The target was a Tat pathway signal sequence domain protein from Hyphomicrobiaceae, possibly a single domain of the full protein. The site under study lay mostly on beta strands, and the binder was a 75-residue minibinder. Nothing here was measured in an experiment: every structure and every binding outcome is a computed prediction.

Target sequence: MLLLGLGTAVAEEGNIAIELNKLEAHDKDCRAYFVIDNKNDNSYETLKLDIVLFRPDGVIGQRFAVELAPLKAKKRTVKLFDVAGTACDEVGSFLINEVLECKADSGEVSDCLQDISVSSRTDNQLTK

Starting binder sequence: MKRYAIDELGRYYLEREDDGRLLLRDREGKVLAAFPPYDPDDPDDDGAHAARLYPLSDEDFEAAKKLVRELYAQQ

Structure prediction before any mutation:
Amino acid sequence: MLLLGLGTAVAEEGNIAIELNKLEAHDKDCRAYFVIDNKNDNSYETLKLDIVLFRPDGVIGQRFAVELAPLKAKKRTVKLFDVAGTACDEVGSFLINEVLECKADSGEVSDCLQDISVSSRTDNQLTK
Amino acid sequence: MKRYAIDELGRYYLEREDDGRLLLRDREGKVLAAFPPYDPDDPDDDGAHAARLYPLSDEDFEAAKKLVRELYAQQ
């Protein structure tokens, strides 16, 4: 009984769910679509991420920053980013390496990375 | 007209592509950011979608976005 319940209950989902939804070729770039589901009662004015792109062979390919905010409380938001100079077949995975800045309507938030959960609907991983 | 320096240092410039995008390039032509074409039906699309590739600093990226907004205002 306990074994059946505890496995699923221990995995705390973050309240900022970030899904890699689609990669789309755009000229010489790869356009990444992110669906962000902010399950918190806070809105976010700033959520800047430091992202590392790994090539399919696992070698670091590029590193870049993105801004996901504004994010309204209790709302899904779609953001898209063009990774310049990178074809989509050169993308292995994305790592959220660090939260560079996180500011909610309540003020600065120091633990936003802990509150982020990641998923992917693509063959490419999004990890933290 | 083809290239718009983001400051007098000349390290980076914006260049319009045939598809209407503005690309931010360094002196060697490497693309560091890509800004979508102006869309009068989406006034919030002022480059918020662009990823900032390192080593482009946050300050230089903001300067580029400001110039993009100025160029779009001339459309």

The target's strands supplied His26, Asp29, Arg31, Lys48, the run from Gln62 to Val66 and the run from Leu80 to Val83. Its loops added Asp27, Pro70, Ala84 and Gly85. Each mutant was compared with the parent sequence, meaning the best design up to that point. The first parent was the starting binder, which could not be placed on the target with confidence.

## Mutant 1

The binder edits D19K, A48V and A51H were disfavored by the calculation. All three lay in loops, where they reversed a charge and enlarged two alanines. Neither parent nor mutant had a reliable position on the target, so there were no contacts to explain the result. The edits were dropped.

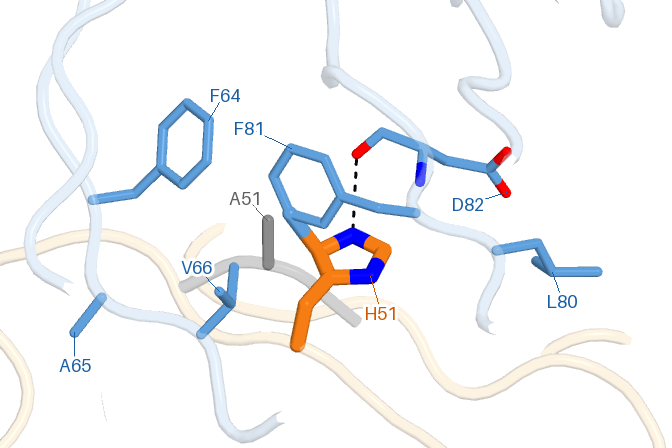
A51H near target Phe64, Ala65, Val66 and Leu80 to Asp82, with the old side chain in gray, the new one in orange and the target's residues in blue. The close-ups each come from a single predicted structure, whose polar contacts are dashed; the description keeps to bonds found in a majority of the models.

## Mutant 2

With H49A, R52N and L53M, predicted affinity decreased. Within one binder loop, these edits removed an imidazole ring, replaced a positive charge with a short amide and exchanged a branched hydrophobic side chain for a flexible one. The binding mode remained uncertain, and no single edit could be blamed. The starting sequence stayed as the parent.

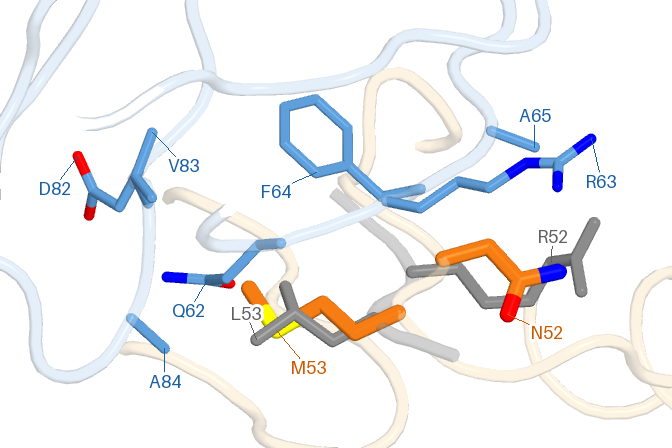
L53M and R52N beside target Gln62 to Ala65 and Asp82 to Ala84.

## Mutant 3

The pair V31W and Y54W was inferior by the score. Both edits put tryptophan into binder loops. Its large ring can bury much surface when a suitable hollow is available, but the model again found no dependable placement, leaving the cause of the loss unknown. Neither edit was kept.

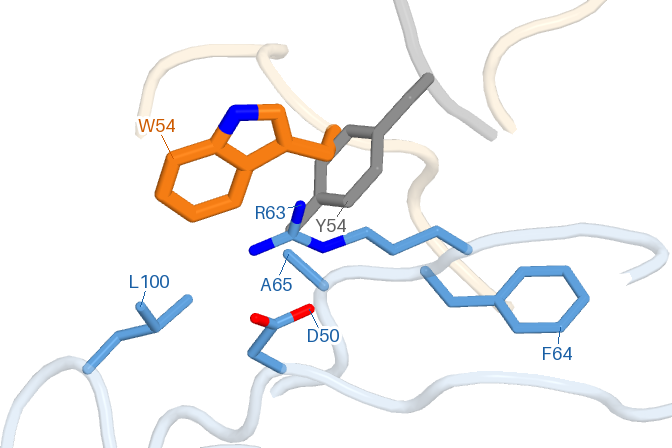
Y54W with target Asp50, Arg63, Phe64, Ala65 and Leu100.

## Mutant 4

The single edit L22Y, in the binder's second strand, gave a predicted gain. The binder now had a position on the target that could be interpreted, yet Tyr22 made no consistent contact there. Direct interactions therefore did not explain the gain. The aromatic ring may instead have altered the binder's own packing and so helped present its neighbors. L22Y was carried forward.

In this new parent sequence, binder Arg21 lay among the target's Asp27, Asp29 and Asp82. The binder loop from residue 49 to 54 ran alongside the target strand containing Arg63, Phe64 and Ala65.

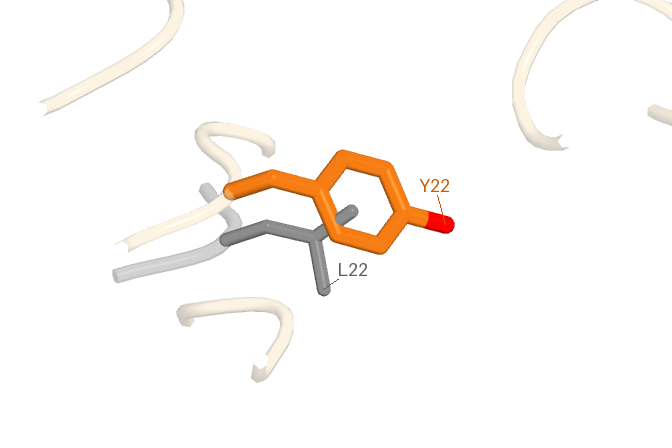
L22Y, with no target residue near enough to be drawn.

## Mutant 5

A50S was predicted to weaken binding. Ala50, in that binder loop, had only grazed target Ala65 and Phe81, and Ser50 did the same. Farther along, binder Tyr54 lost its packing against target Asp50.

Serine adds a hydroxyl, which is costly to shield from water unless it finds a hydrogen-bond partner, and none appeared on the target. One plausible reading was that this spot suited a very small, nonpolar side chain. Ala50 was retained.

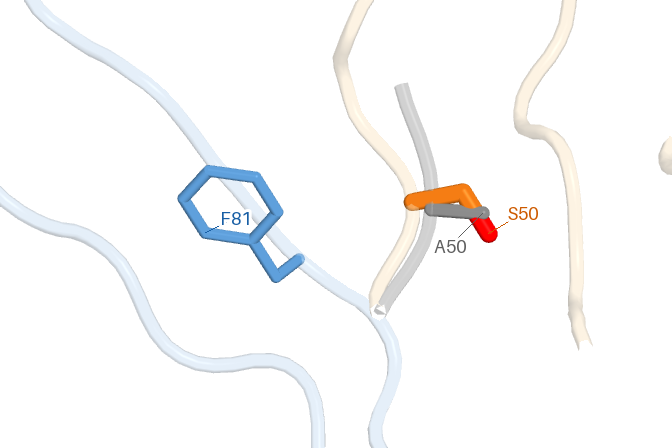
A50S next to target Phe81.

## Mutant 6

Combining R21Y, H49N and A50Q produced a large predicted loss. In the parent, binder Arg21 had packed against target His26 and formed salt bridges with Asp27, Asp29 and Asp82. Binder His49 had lightly touched target Leu80 and Phe81, while Ala50 had brushed Ala65 and Phe81. The mutant could no longer be positioned reliably.

Tyrosine carries no positive charge to balance three carboxylates, which made R21Y a likely contributor. However, glutamine also brought bulk and polarity to position 50, where serine had already been disfavored. The effects could not be separated, and the parent was unchanged.

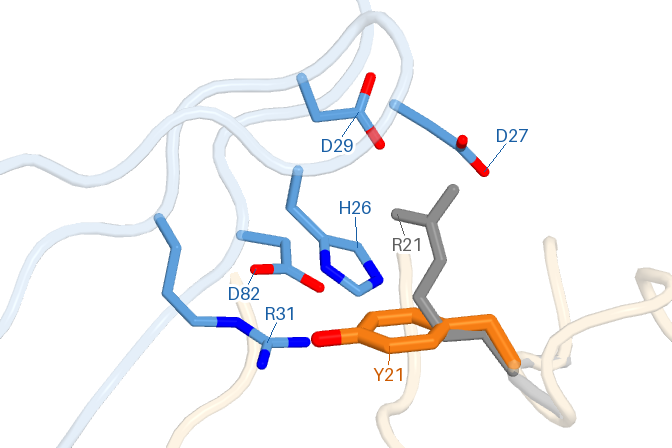
R21Y, overlaid on the parent's pose, with target His26, Asp27, Asp29, Arg31 and Asp82.

## Mutant 7

R21H, R52E and E62M together were strongly disfavored by the calculation. Besides the salt bridges of Arg21, the parent had a backbone hydrogen bond and packing between binder Arg52 and target Ala65. Binder Glu62, in the first helix, had made only marginal contact with target Lys48. After the edits, no trustworthy binding mode remained.

Histidine is shorter than arginine and mostly uncharged at neutral pH, so it was probably a poor partner for the aspartate cluster. The charge reversal at position 52 and the loss of an acid near Lys48 could also have mattered. All three edits were discarded.

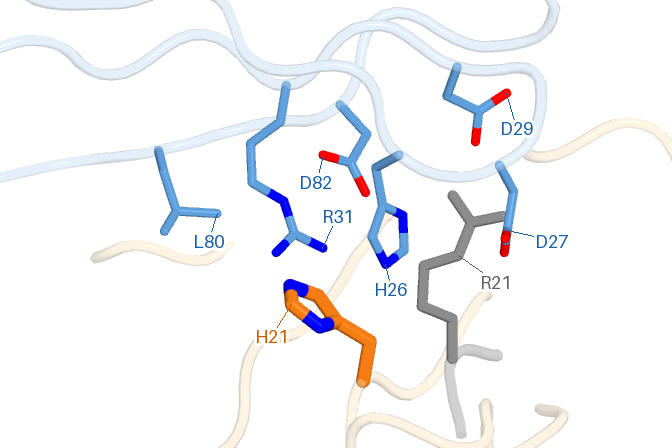
R21H among target His26, Asp27, Asp29, Arg31, Leu80 and Asp82.

## Mutant 8

With H49A and L53M, predicted affinity increased greatly. Binder Ala49 kept the same faint contact with target Leu80 and Phe81 that histidine had made. The clearer change came at binder position 53. Leucine had packed against target Phe64 and Ala84, and methionine kept both while also reaching Gln62 and Val83. Its longer, unbranched side chain seemed to fit this largely nonpolar patch more fully, although neither edit was tested alone.

Binder Tyr54 lost its packing against target Asp50, as in mutant 5, so that loss was evidently compatible with a gain. Both edits had also appeared in mutant 2, but with R52N and without Tyr22, which suggested that their value depended on context. H49A and L53M entered the parent sequence.

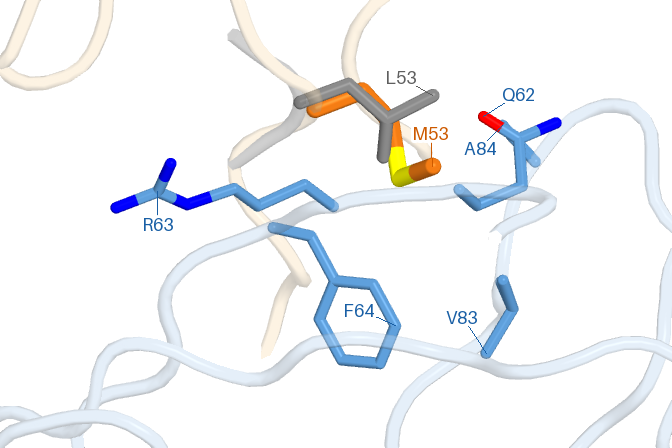
L53M against target Gln62, Arg63, Phe64, Val83 and Ala84.

## Mutant 9

G47W on its own was far inferior by the score. Binder Gly47 sat in a loop and had no persistent contact with the target, yet with tryptophan there the model could not settle on a placement. Lost contacts at position 47 could not account for this. Glycine permits backbone angles and tight turns that other residues resist, so the edit may have distorted the approach to binding residues 49 to 54. Gly47 stayed.

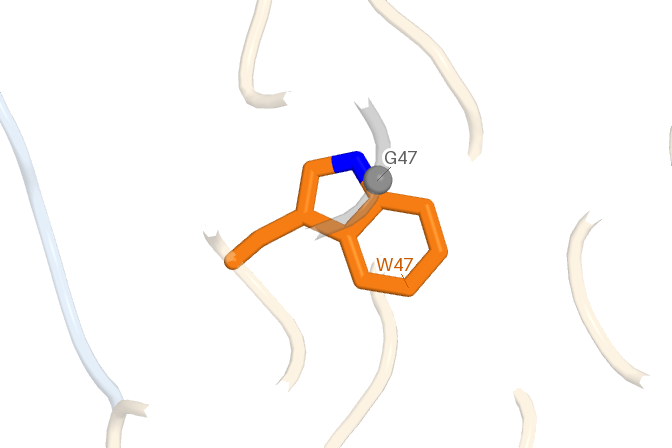
G47W, overlaid on the parent's pose, with no target residue close enough to show.

## Mutant 10

The three edits V31E, R52Q and Y54F were predicted to strengthen binding. Binder Gln52 preserved the backbone hydrogen bond and packing that arginine had made with target Ala65, and it added a hydrogen bond to target Lys48. A neutral amide can accept such a bond from lysine, whereas arginine carries the same charge as lysine.

Binder Phe54 kept the backbone hydrogen bond and packing with target Arg63. It gave up tyrosine's hydrogen bond to target Asp50, along with packing against Phe64 and Ala65. Binder Glu31 rested on target Ala84 as valine had, but brought a negative charge close to target Asp29.

R52Q thus offered the most obvious chemical benefit, though the other two edits could have been helpful, neutral or mildly costly. All three were carried forward.

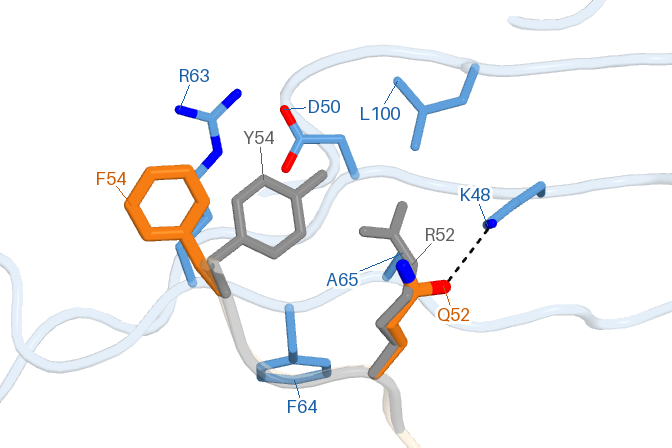
Y54F and R52Q with target Lys48, Asp50, Arg63, Phe64, Ala65 and Leu100.

## Mutant 11

After the single edit A50V, predicted affinity decreased sharply. The light contact of binder Ala50 with target Ala65 and Phe81 gave way to an uncertain binding mode. Valine is nonpolar, so polarity could not explain every loss at this position. Serine, glutamine and valine are all larger than alanine, which pointed to limited room or to a loop shape that suited alanine. The edit was rejected.

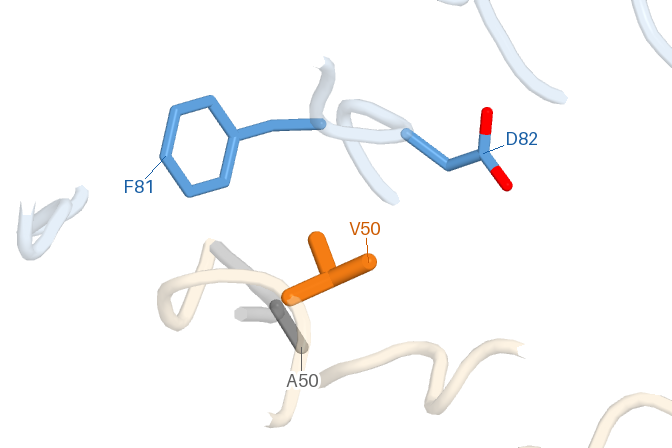
A50V, overlaid on the parent's pose, near target Phe81 and Asp82.

## Mutant 12

Pairing G47W with A50V led to a large predicted loss. Binder Gly47 had made no lasting target contact and Ala50 only slight ones, but the double mutant lacked a credible placement. Each edit had been strongly disfavored alone, and there was no sign that one compensated for the other. The parent sequence was kept.

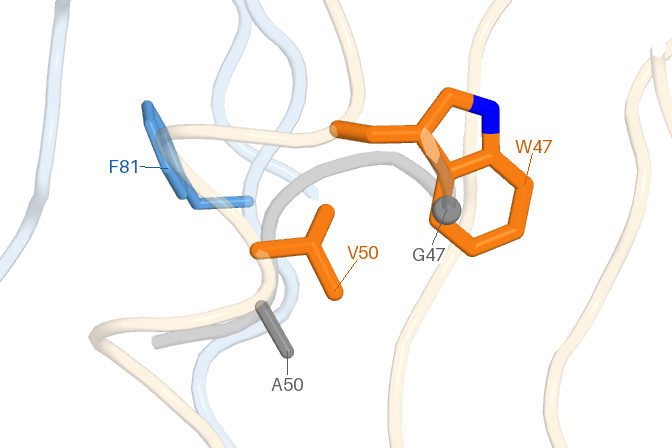
A50V and G47W with target Phe81.

## Mutant 13

G47W, now tested alone on the parent from mutant 10, was heavily disfavored by the calculation. As before, the glycine had no stable target contact, and the tryptophan variant could not be placed with confidence. The intervening edits at binder positions 31, 52 and 54 had apparently not relieved the need for a small or flexible residue here. Glycine was retained.

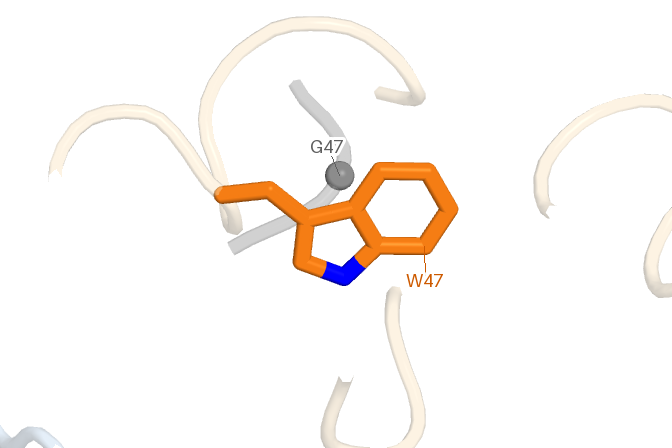
G47W, superimposed on the parent's pose, with no target residue within drawing distance.

## Mutant 14

The set R16E, G47W and A50V was predicted to weaken binding substantially. Binder Arg16, in the first strand, had no regular contact with the target. Its charge reversal came with two loop edits that had each unsettled the modelled complex, and the placement was again unreliable. Those two could account for the outcome, so little was learned about R16E. None was adopted.

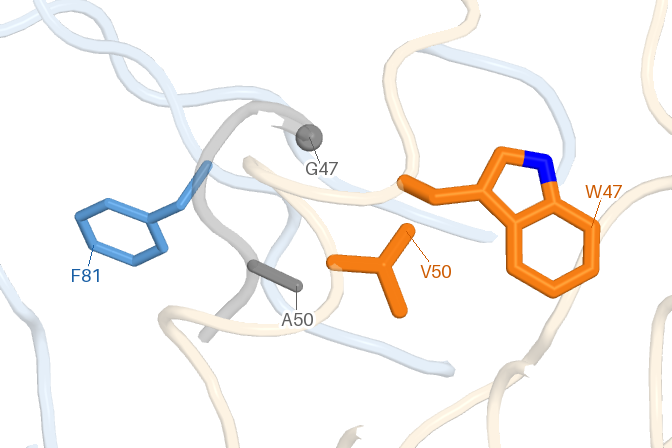
A50V and G47W, shown with target Phe81.

## Mutant 15

R21Y with L32V was much inferior by the score. In the parent, binder Arg21 had packed on target His26 and bridged Asp27, Asp29 and Asp82, despite the nearby positive charge of target Arg31. Binder Leu32, in the third strand, had only skimmed target Ala84. The mutant had no well-defined position on the target.

Every mutant lacking Arg21 had shown a large predicted loss, which supported a role for its charge. Each also carried other edits, however, and here the shorter valine might have disturbed the binder's own packing. The parent did not change.

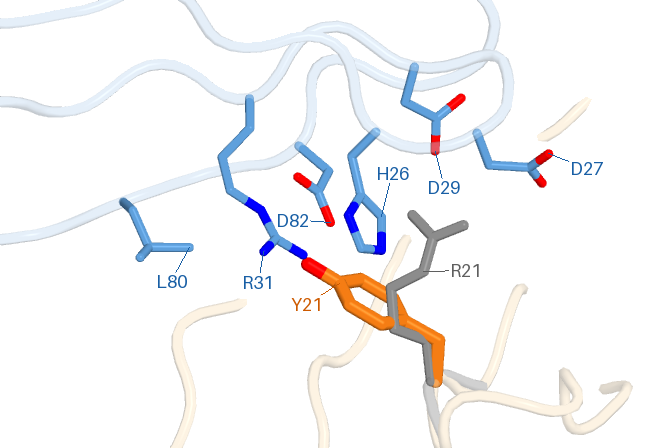
R21Y, overlaid on the parent's pose, with target His26, Asp27, Asp29, Arg31, Leu80 and Asp82.

## Mutant 16

With R16E and G47W, predicted affinity decreased steeply. Neither original binder residue had touched the target consistently, and the mutant's binding mode was unresolved. G47W alone had done the same to this parent, so R16E provided no evident rescue and its own effect remained unknown. Both edits were dropped.

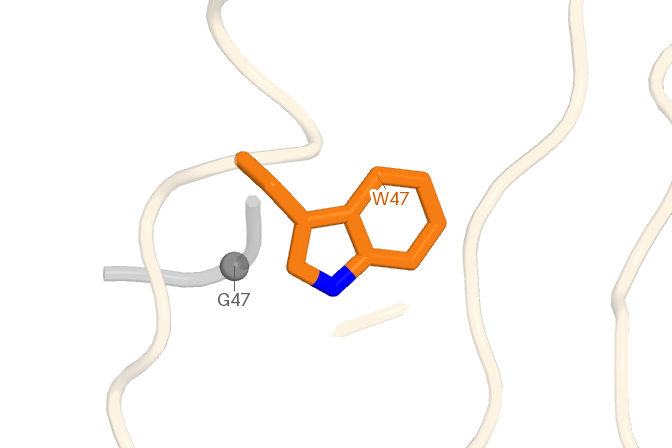
G47W, laid onto the parent's pose, with no target residue in range to be drawn.

## The best design and what the target favored

The best design was mutant 10, which carried L22Y, V31E, H49A, R52Q, L53M and Y54F. It was far superior to the start by the score, and its interface was predicted with confidence.

Final binder sequence: MKRYAIDELGRYYLEREDDGRYLLRDREGKELAAFPPYDPDDPDDDGAAAAQMFPLSDEDFEAAKKLVRELYAQQ

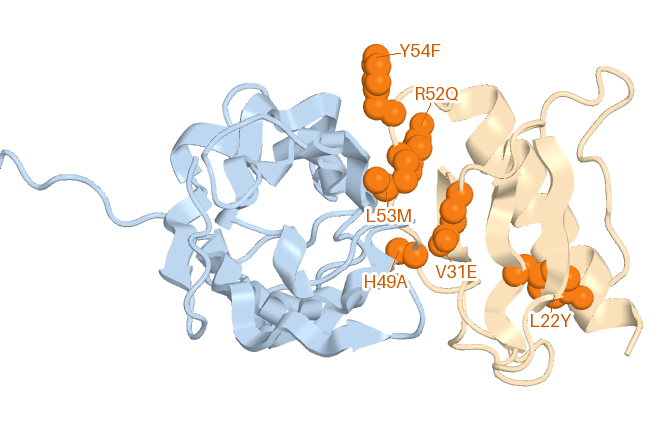
The whole final complex, with the target in pale blue, the binder in pale orange and the side chains that differ from the start as orange spheres.

The predictions favored a binder that engaged two regions of the site. At the acidic cluster of target Asp27, Asp29 and Asp82, they favored a long, positive side chain, supplied by binder Arg21. Binder Asp19 added a hydrogen bond to the neighboring target His26. Binder Glu17 and Glu31 lay near target Asp27 and Asp29 respectively, and these like charges were tolerated without being shown to help.

In the second region, binder Gln52 and Phe54 made backbone hydrogen bonds with target Ala65 and Arg63, while binder Ala51 packed on target Phe64. The favored combinations had a flexible hydrophobic side chain at binder position 53, covering target Gln62, Phe64, Val83 and Ala84, and an aromatic ring at 54 against Arg63. Target Lys48 was met by a neutral hydrogen-bond acceptor, binder Gln52, and by a salt bridge from binder Asp58.

The calculation also favored residues with little or no target contact: Tyr22, Gly47, Ala50 and, together with Met53, Ala49. The changes it argued against were tryptophan at binder position 47, the larger side chains tried at 50 and, on less direct evidence, removal of the positive charge at 21.